# Designing an antibody Fv against an archaeal plasmid stabilization system protein

The target is a plasmid stabilization system protein from Archaea, with this sequence: MGRYSVLISKKADKFLSSKIDKKIKRKILDEILDLEDFPFLALSHDMAKIKGRDNYYRFRIGSVRIIFRIEKSDRKIFIEKIDLRGSAYK

The starting Fv, with VH and VL each numbered sequentially, is: VH: EVQLVQSGAEVKKPGESLKISCKGSGYIFTFADIGWVRQMPGKGLEWMGIIDPGESETRYSPSFQGQVTISADKSISTAYLQWSSLKASDTAMYYCARARLKDGAYVLDIWGQGTMVTVSS VL: DIQMTQSPSTLSASVGDRVTITCRASQSISNYLAWYQQRPGKAPKLLIYKASTLHSGVPSRFSGSGSGTEFTLTISSLQPDDFATYYCQHSDKSPPTLTFGQGTKVEIK

The predicted pose of the binder on its target:
């Protein structure tokens, strides 16, 4: 079957357009593209299902948290939010 | 449904200009590079260059520097390969491919169907 | 410039055979090597990256090994769809420069 198509919310896109370290940004983009192979990834990602929210997942890249939703019927993954963990990075 | 779709085959004469296209769909176009690869009839694969459509940054293979122009229009998720003056030796299949890091290795993980360019008198 | 040399250039084999293709780099490239398959009349497709990691959806009969300057692609039991030309490719992360081997054609005996 084909790969998942990955889409991004305006909120997540705005985070990626902000002043973040270029190396970290590149890693975020690459890890988002890796989601196309869900669930076949053996998952080098720190990934977990979100409690109480069916079809929602998160993964982490250092202090960055990425929240995404899977729509299996259309084979789409929506990147809903990207933010920094902890208030120290506000 | 992640794919790259290239423009159709071209038959041209020496000295003519040409611009061929590669449209990405099913992924966020600015998240990866687009590479162009030439394959002359009966020959192997030759890397021509890449573009980062998010940063508008291009890199060319030394063999193709100054011979072609690679560009992109991210508003329509399309990359281009362009000649100002075609030669008979430009007769080849031209592939675009999505280029990106996978676990630290830079690879071409999605390929277009190819555009055959024939240059003859 | 790093050059990639494949051997053999052409290989004749039968369905069910174990096939091994070699790629040699002119200098050490660690494990930054990928393998591609191109069936006649088709675009290439990625098989293996980082020397030994199977790309998603690639059959388990394909495997890769090696590091440094010597790499192999192995097909444990050749299938009809595996008659194709195989290319190795090297690139660094940054700045990317890509180099392909000249190809190995696997054809029916």
């Amino acid at each position: 079957m084909g790969r998942y198509s990955v889409l991004i919310s305006k909120k997540a896109d705005k985070f990626l357009s902000s002043k973040i370290d270029k190396k970290i940004k590149r890693k975020i983009l690459d890890e988002i593209l890796d989601l196309e192979d869900f669930p076949f990834l053996a998952l080098s990602h720190d990934m977990a299902k979100i409690k109480g929210r069916d079809n929602y997942y998160r993964f982490r890249i250092g202090s960055v948290r990425i929240i995404f939703r899977i729509e299996k019927s259309d084979r789409k993954i929506f990147i809903e939010k990207i933010d920094l963990r902890g208030s120290a990075y506000k | 449904e992640v794919q790259l779709v290239q423009s159709g085959a071209e038959v041209k004469k020496p000295g003519e200009s040409l611009k061929i296209s590669c449209k990405g769909s099913g992924y966020i176009f600015t998240f990866a590079d687009i590479g162009w690869v030439r394959q002359m009839p009966g020959k192997g694969l030759e890397w021509m260059g890449i573009i980062d459509p998010g940063e508008s940054e291009t890199r060319y293979s030394p063999s193709f520097q100054g011979q072609v122009t690679i560009s992109a229009d991210k508003s329509i998720s399309t990359a281009y390969l362009q000649w100002s003056s075609l030669k008979a030796s430009d007769t080849a299949m031209y592939y675009c491919a999505r280029a990106r890091l996978k676990d630290g290795a830079y690879v071409l993980d999605i390929w277009g169907q190819g555009t055959m360019v024939t240059v003859s008198s | 410039d790093i050059q990639m040399t494949q051997s053999p250039s052409t290989l004749s084999a039968s369905v069910g055979d174990r096939v091994t293709i070699t790629c040699r780099a002119s200098q050490s490239i660690s494990n930054y090597l990928a393998w591609y398959q191109q069936r006649p009349g088709k675009a290439p497709k990625l098989l293996i990256y980082k020397a030994s990691t199977l790309h998603s959806g690639v059959p388990s009969r394909f495997s890769g090994s090696g590091s440094g300057t010597e790499f192999t692609l192995t097909i444990s039991s050749l299938q009809p769809d595996d008659f194709a030309t195989y290319y190795c490719q090297h690139s660094d992360k940054s700045p990317p420069t890509l180099t392909f081997g000249q190809g190995t054609k696997v054809e029916i005996k």

All structures and binding effects here are computed, and only experiments could confirm them.

## Candidate 1

VH Phe31→Val, VH Arg98→Leu and VL Ser56→Phe together give a large predicted loss against the starting design. In that design, Phe31 in CDR-H1 rests on the target's helical residues Leu16, Leu29, Ile32 and Leu33. Arg98 in CDR-H3 forms a salt bridge with target Glu36, and Ser56 in CDR-L2 lies against target Asp37.

The candidate has no reliable pose from which to read new contacts. Valine covers less hydrophobic surface than phenylalanine, leucine cannot pair with a carboxylate, and an oily ring is a poor partner for aspartate. Any of these could contribute.

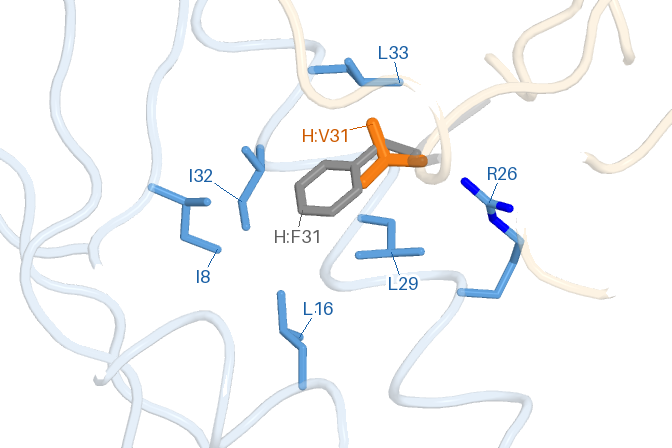
VH Phe31→Val, overlaid on the earlier pose near target Leu16, Leu29, Ile32 and Leu33, with the old side chain gray, the new one orange and target residues blue. In every panel, a dashed line is a polar contact in that particular model; the text follows the consensus of the predictions, so the two can differ.

## Candidate 2

The calculation strongly disfavors VH Arg98→Ser, Arg100→Leu and Ile110→Phe, all in CDR-H3. The original Arg100 does several jobs: it hydrogen-bonds to the backbone of target Asp30, leans on Leu33 and pairs with Asp34. VH Ile110 only grazes target Arg3.

Again the complex cannot be placed with confidence. Removing two positive charges opposite an acidic helix is a plausible cause, although the added phenylalanine may also matter.

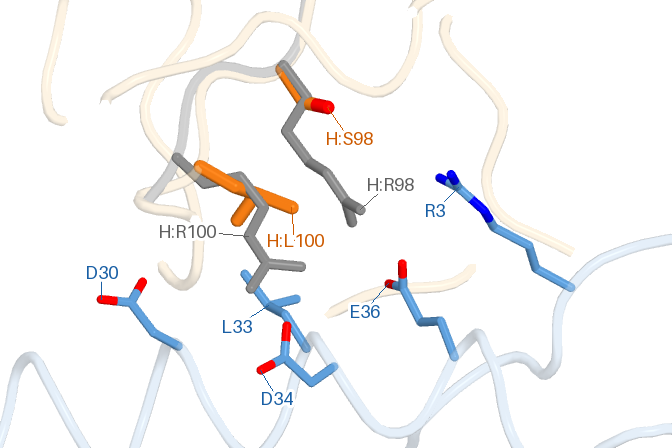
VH Arg100→Leu and Arg98→Ser, overlaid on the earlier pose near target Arg3, Asp30, Leu33, Asp34 and Glu36.

## Candidate 3

VH Ile28→Leu with VL Ser56→Thr brings a predicted gain and becomes the best design so far. In CDR-H1, Leu28 keeps isoleucine's contacts with target Leu7 and Ile8 and also reaches Val6 on the strand. VL Thr56 stays against target Asp37 and adds contact with Phe40.

Both mutations are conservative. Leucine branches farther from the backbone than isoleucine, and threonine adds a methyl group while keeping a hydroxyl. Either could improve the fit, and their effects cannot be separated here.

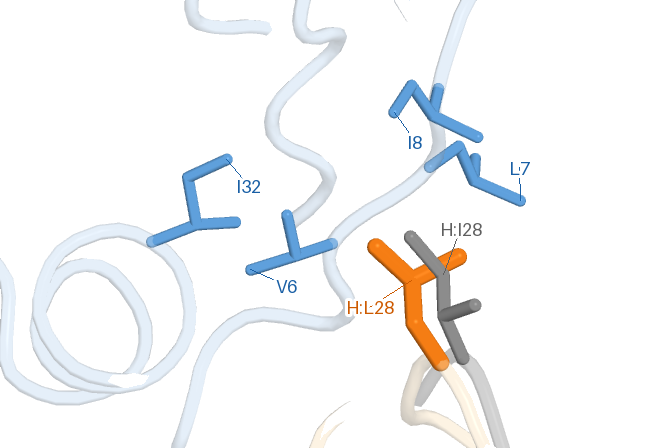
VH Ile28→Leu beside target Val6, Leu7, Ile8 and Ile32.

## Candidate 4

VH Leu28→Phe ranks far lower than the best design so far. The ring still meets target Leu7 and Ile8, but loses Val6. VH Tyr27 settles against target Leu33, while the backbone hydrogen bond from VH Gly26 to target Ser5 disappears.

This single mutation shows that a larger hydrophobic residue need not fit better. The rigid ring probably disturbs how CDR-H1 lies along the strand.

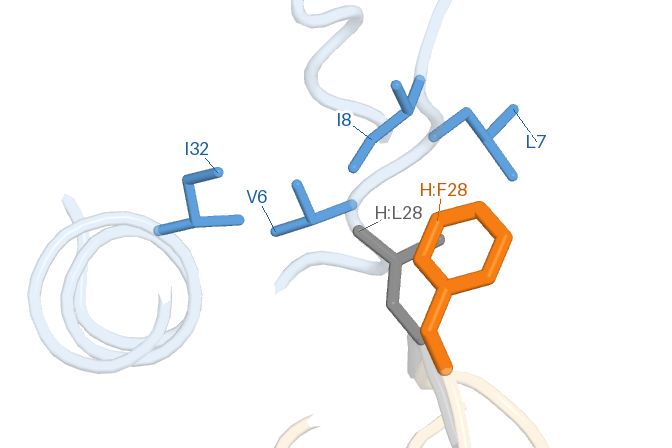
VH Leu28→Phe beside target Val6, Leu7, Ile8 and Ile32.

## Candidate 5

With VH Tyr27→His, the ranking is essentially unchanged, and the mutation is not kept. Tyrosine only brushes target Val6, Leu33 and Glu36, whereas histidine sits against Leu7. Nearby, VH Leu28 gains target Ile32 and Leu33, and VH Phe31 gains Ile8, but the Gly26 hydrogen bond to target Ser5 is lost. These changes may roughly cancel.

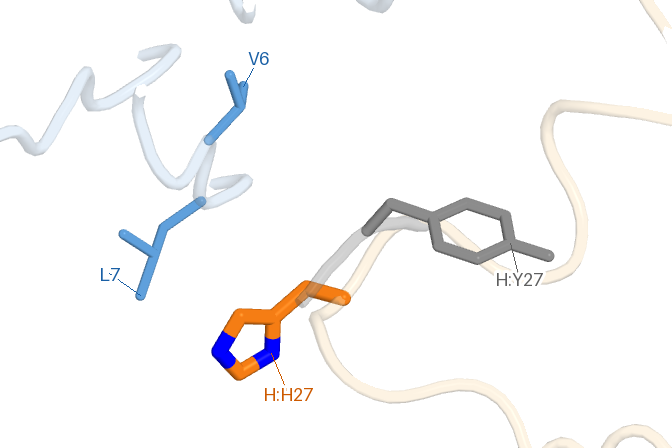
VH Tyr27→His near target Val6 and Leu7, with the old binder overlaid on the new pose.

## Candidate 6

The pair VH Tyr27→Phe and VH Arg98→Lys underperforms in silico. Phe27 remains at the fringe of the interface, much like tyrosine. Lys98 preserves the salt bridge with target Glu36 and is no longer close to the like-charged target Arg3. However, VL His55 loses its hydrogen bond to Arg3.

Preserving the charge is therefore not enough for this pair. Arginine's broad guanidinium group may help organize its neighbors, or the missing tyrosine hydroxyl may matter.

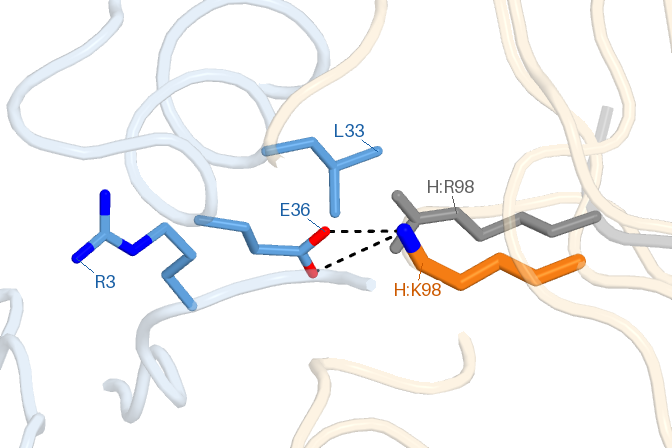
VH Arg98→Lys among target Arg3, Leu33 and Glu36.

## Candidate 7

VH Leu101→Arg is favored by the calculation and is carried forward. Both side chains at this CDR-H3 position make only glancing contact with target Asp30, so direct contacts do not explain the gain.

One possibility is longer-range attraction. Target Asp30, Asp34, Glu36 and Asp37 make this helix acidic, and a nearby positive charge could help without forming a stable salt bridge.

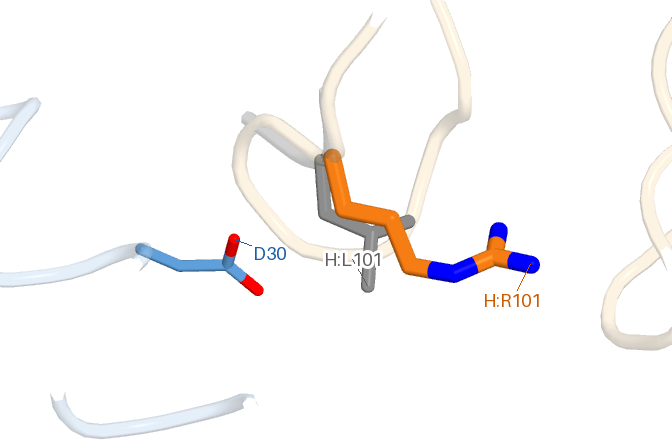
VH Leu101→Arg near target Asp30.

## Candidate 8

Combining VH Leu28→Ile with VH Gly54→Ile produces a predicted loss. Ile28 returns to touching target Leu7 and Ile8 without Val6. In CDR-H2, neither glycine nor isoleucine at position 54 has a lasting target contact. VH Ile110 gains contact with target Arg3, but VH Glu55 loses a salt bridge with target Lys25.

In this pose, the candidate seems to give up useful contacts while its new hydrophobic side chain finds no partner.

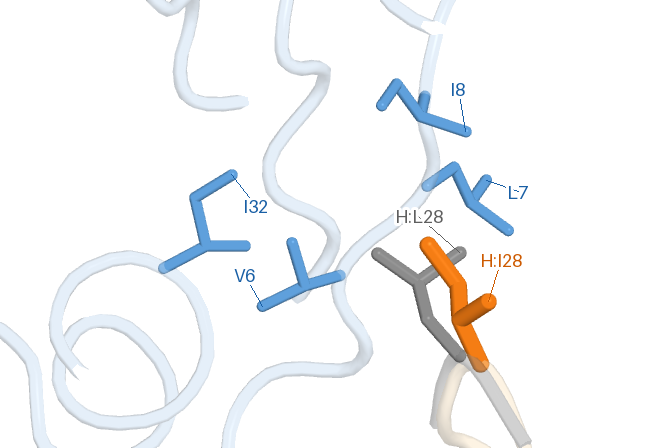
VH Leu28→Ile beside target Val6, Leu7, Ile8 and Ile32.

## Candidate 9

VH Leu28→Thr, VH Arg100→Gly and VL His55→Tyr rank far lower as a set. No dependable pose emerges, so only the earlier contacts can guide us. Threonine offers less hydrophobic surface to the target strand, and glycine removes the side chain that engaged target Asp30, Leu33 and Asp34. Tyrosine replaces a hydrogen-bonding partner of target Arg3 with a larger ring. The loss cannot be assigned to any one mutation.

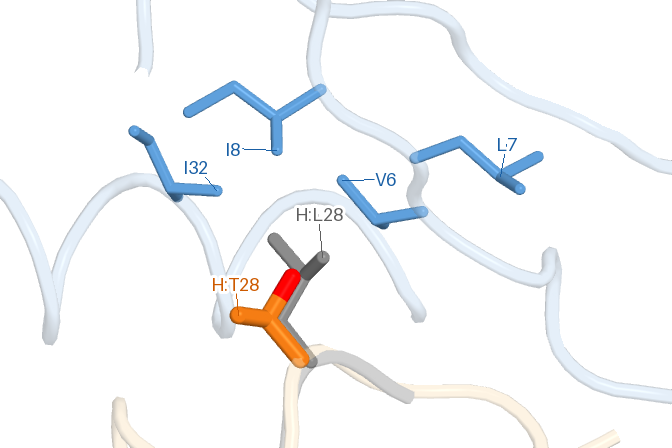
VH Leu28→Thr, overlaid on the earlier pose near target Val6, Leu7, Ile8 and Ile32.

## Candidate 10

For VH Leu28→Trp with VL Thr56→Ser, the result is a large predicted loss. Of leucine's partners, tryptophan retains only target Ile8. Ser56 still touches target Asp37 but lacks the hydrogen bond that threonine makes in the best design so far.

VH Ile110 picks up target Arg3, while the links from VH Gly26 to target Ser5 and from VH Glu55 to target Lys25 both break. As with Phe28, the likely reading is that a large ring fits poorly against the strand, though the VL mutation may add to the cost.

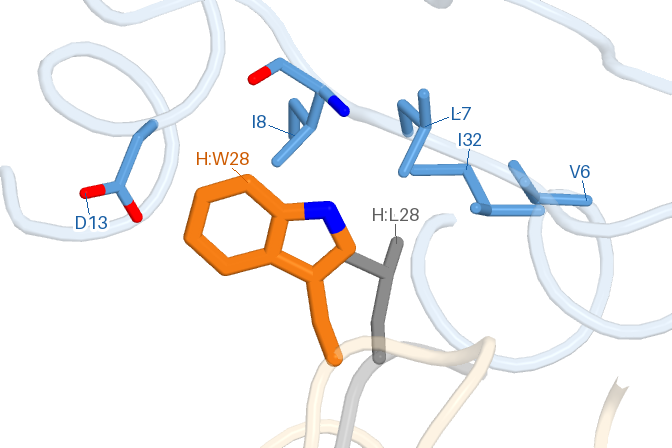
VH Leu28→Trp near target Val6, Leu7, Ile8, Asp13 and Ile32.

## Candidate 11

VH Phe31→Gln and VH Arg100→His together underperform badly in silico. The predicted pose is too uncertain to interpret. Glutamine puts a polar amide where phenylalanine covered the target's leucines and isoleucine. Histidine is shorter than arginine and mostly neutral, making it a poor substitute opposite target Asp34. The hydrophobic and charged parts of the interface probably suffer together.

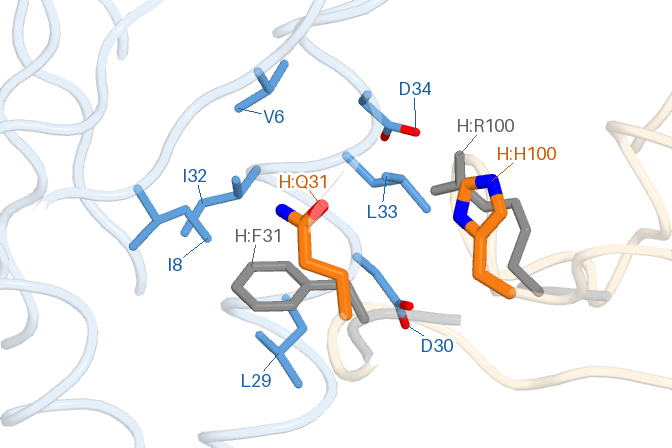
VH Phe31→Gln and Arg100→His with target Ile8, Leu29, Asp30, Ile32, Leu33 and Asp34.

## Candidate 12

VH Tyr27→Arg, Leu28→Ile and Gly54→Ile rank higher, and all three enter the best design so far. The binder shifts on the target. Where tyrosine skimmed target Leu33 and Glu36, Arg27 lies along Ile8 and forms a salt bridge with Asp13. Ile28 exchanges target Val6 and Leu7 for Leu29 and Leu33, keeping Ile8. Ile54 now rests against target Lys22, Lys25 and Arg26, whose long side chains offer nonpolar surface.

VH Asp33 and Asp52 both gain salt bridges with target Arg26. In exchange, the backbone hydrogen bonds from VH Gly26 to target Ser5 and from VH Phe31 to target Arg26 are lost. VH Val2 also leaves target Arg3, while the like-charged VH Arg100 moves near it.

Compare candidate 8, which differs only in lacking Arg27. Adding that arginine turns a predicted loss into a gain, probably by favoring a pose in which both isoleucines find partners. Its effect without them is untested.

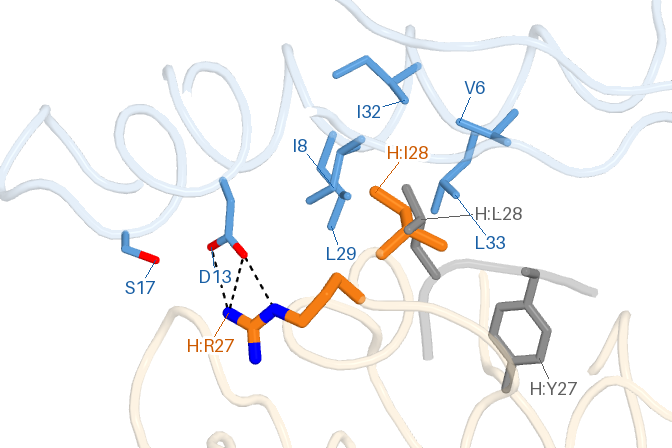
VH Leu28→Ile and Tyr27→Arg near target Ile8, Asp13, Leu29 and Leu33.

## Candidate 13

VH Phe31→Tyr leaves the ranking about level and is not adopted. The ring keeps phenylalanine's contacts with target Ile8, Leu16 and Leu29. Tyrosine also reaches Ser17 and hydrogen-bonds to both the side chain and backbone of Asp13.

Extra hydrogen bonds do not guarantee a gain. Polar groups must give up water to form them, which may offset the benefit here.

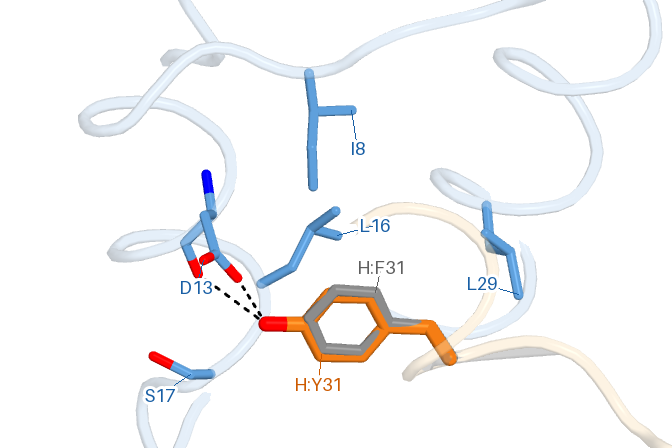
VH Phe31→Tyr among target Ile8, Asp13, Leu16, Ser17 and Leu29.

## Candidate 14

VH Thr58→Ala with VH Ala105→Phe is heavily disfavored by the calculation. Neither position, in CDR-H2 and CDR-H3 respectively, contacts the target consistently before or after mutation.

Elsewhere, VH Ile28 loses target Leu29 and Leu33, and VL Thr56 loses its close fit against target Asp37. VH Arg27 and Ile54 gain contact with target Asp13 and Leu29, respectively. The effect appears indirect, perhaps through altered loop shape, and the contacts do not reveal which mutation causes it.

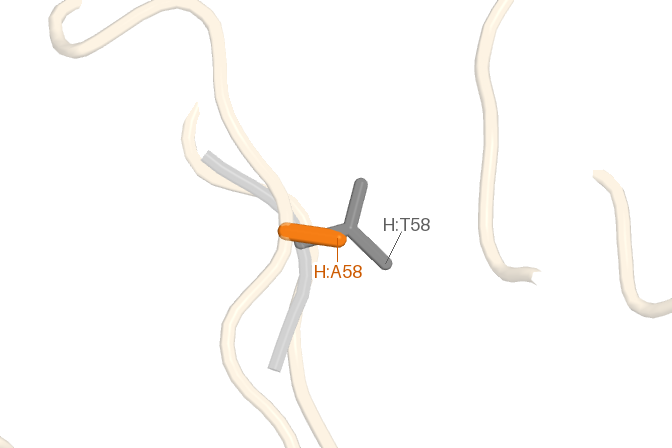
VH Thr58→Ala, with no target residue close enough to be drawn.

## Candidate 15

VH Phe31→Tyr with VL Pro96→Ala gives no clear predicted change, so neither is kept. Tyr31 again hydrogen-bonds to target Asp13 and touches Leu16, Ser17 and Leu29, this time without Ile8. Position 96 in CDR-L3 has no persistent target contact as either residue. Since Tyr31 alone is also neutral, Ala96 appears to matter little.

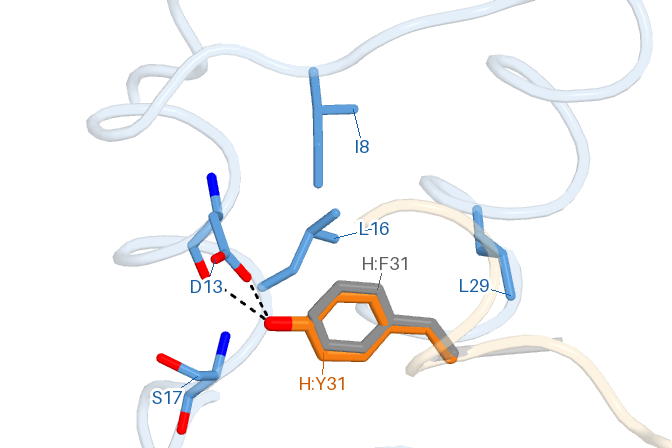
VH Phe31→Tyr beside target Ile8, Asp13, Leu16, Ser17 and Leu29.

## The final design and what the target wants

Candidate 12 is the best overall, ranking far higher than the start with a confidently predicted interface. It carries VH Tyr27→Arg, Gly54→Ile and Leu101→Arg, plus VL Ser56→Thr. VH position 28 has returned to isoleucine.

Its sequence is: VH: EVQLVQSGAEVKKPGESLKISCKGSGRIFTFADIGWVRQMPGKGLEWMGIIDPIESETRYSPSFQGQVTISADKSISTAYLQWSSLKASDTAMYYCARARRKDGAYVLDIWGQGTMVTVSS VL: DIQMTQSPSTLSASVGDRVTITCRASQSISNYLAWYQQRPGKAPKLLIYKASTLHTGVPSRFSGSGSGTEFTLTISSLQPDDFATYYCQHSDKSPPTLTFGQGTKVEIK

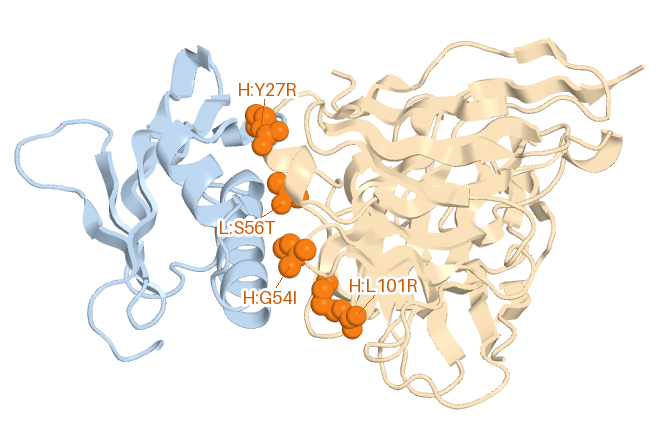
The final complex, with the target pale blue, the binder pale orange and side chains that differ from the start as orange spheres.

The predictions favor a hydrophobic center in CDR-H1 that covers target Ile8, Leu16, Leu29 and Leu33. VH position 31 suits an aromatic ring, either phenylalanine or tyrosine. VH position 28 suits a medium-sized aliphatic residue, with leucine in the best designs of the earlier pose and isoleucine in the shifted one.

Around that center, they favor complementary charges. VH Arg27 pairs with target Asp13, while VH Arg98, Arg100 and Lys102 face the acidic helix at Asp34 and Glu36, with Arg101 nearby. The target's basic stretch takes VH Asp33 and Asp52 against Arg26, with VH Ile54 along its side chains. At the edge, VL Thr56 offers a small hydroxyl-bearing side chain to target Asp37.

The calculations argue against large rings at VH 28. Every candidate that replaces VH Arg98 or Arg100, or removes the ring at VH 31, also ranks lower, although those mutations always come with others. Even positions that do not touch the target call for care, because changing them can disturb the modelled interface.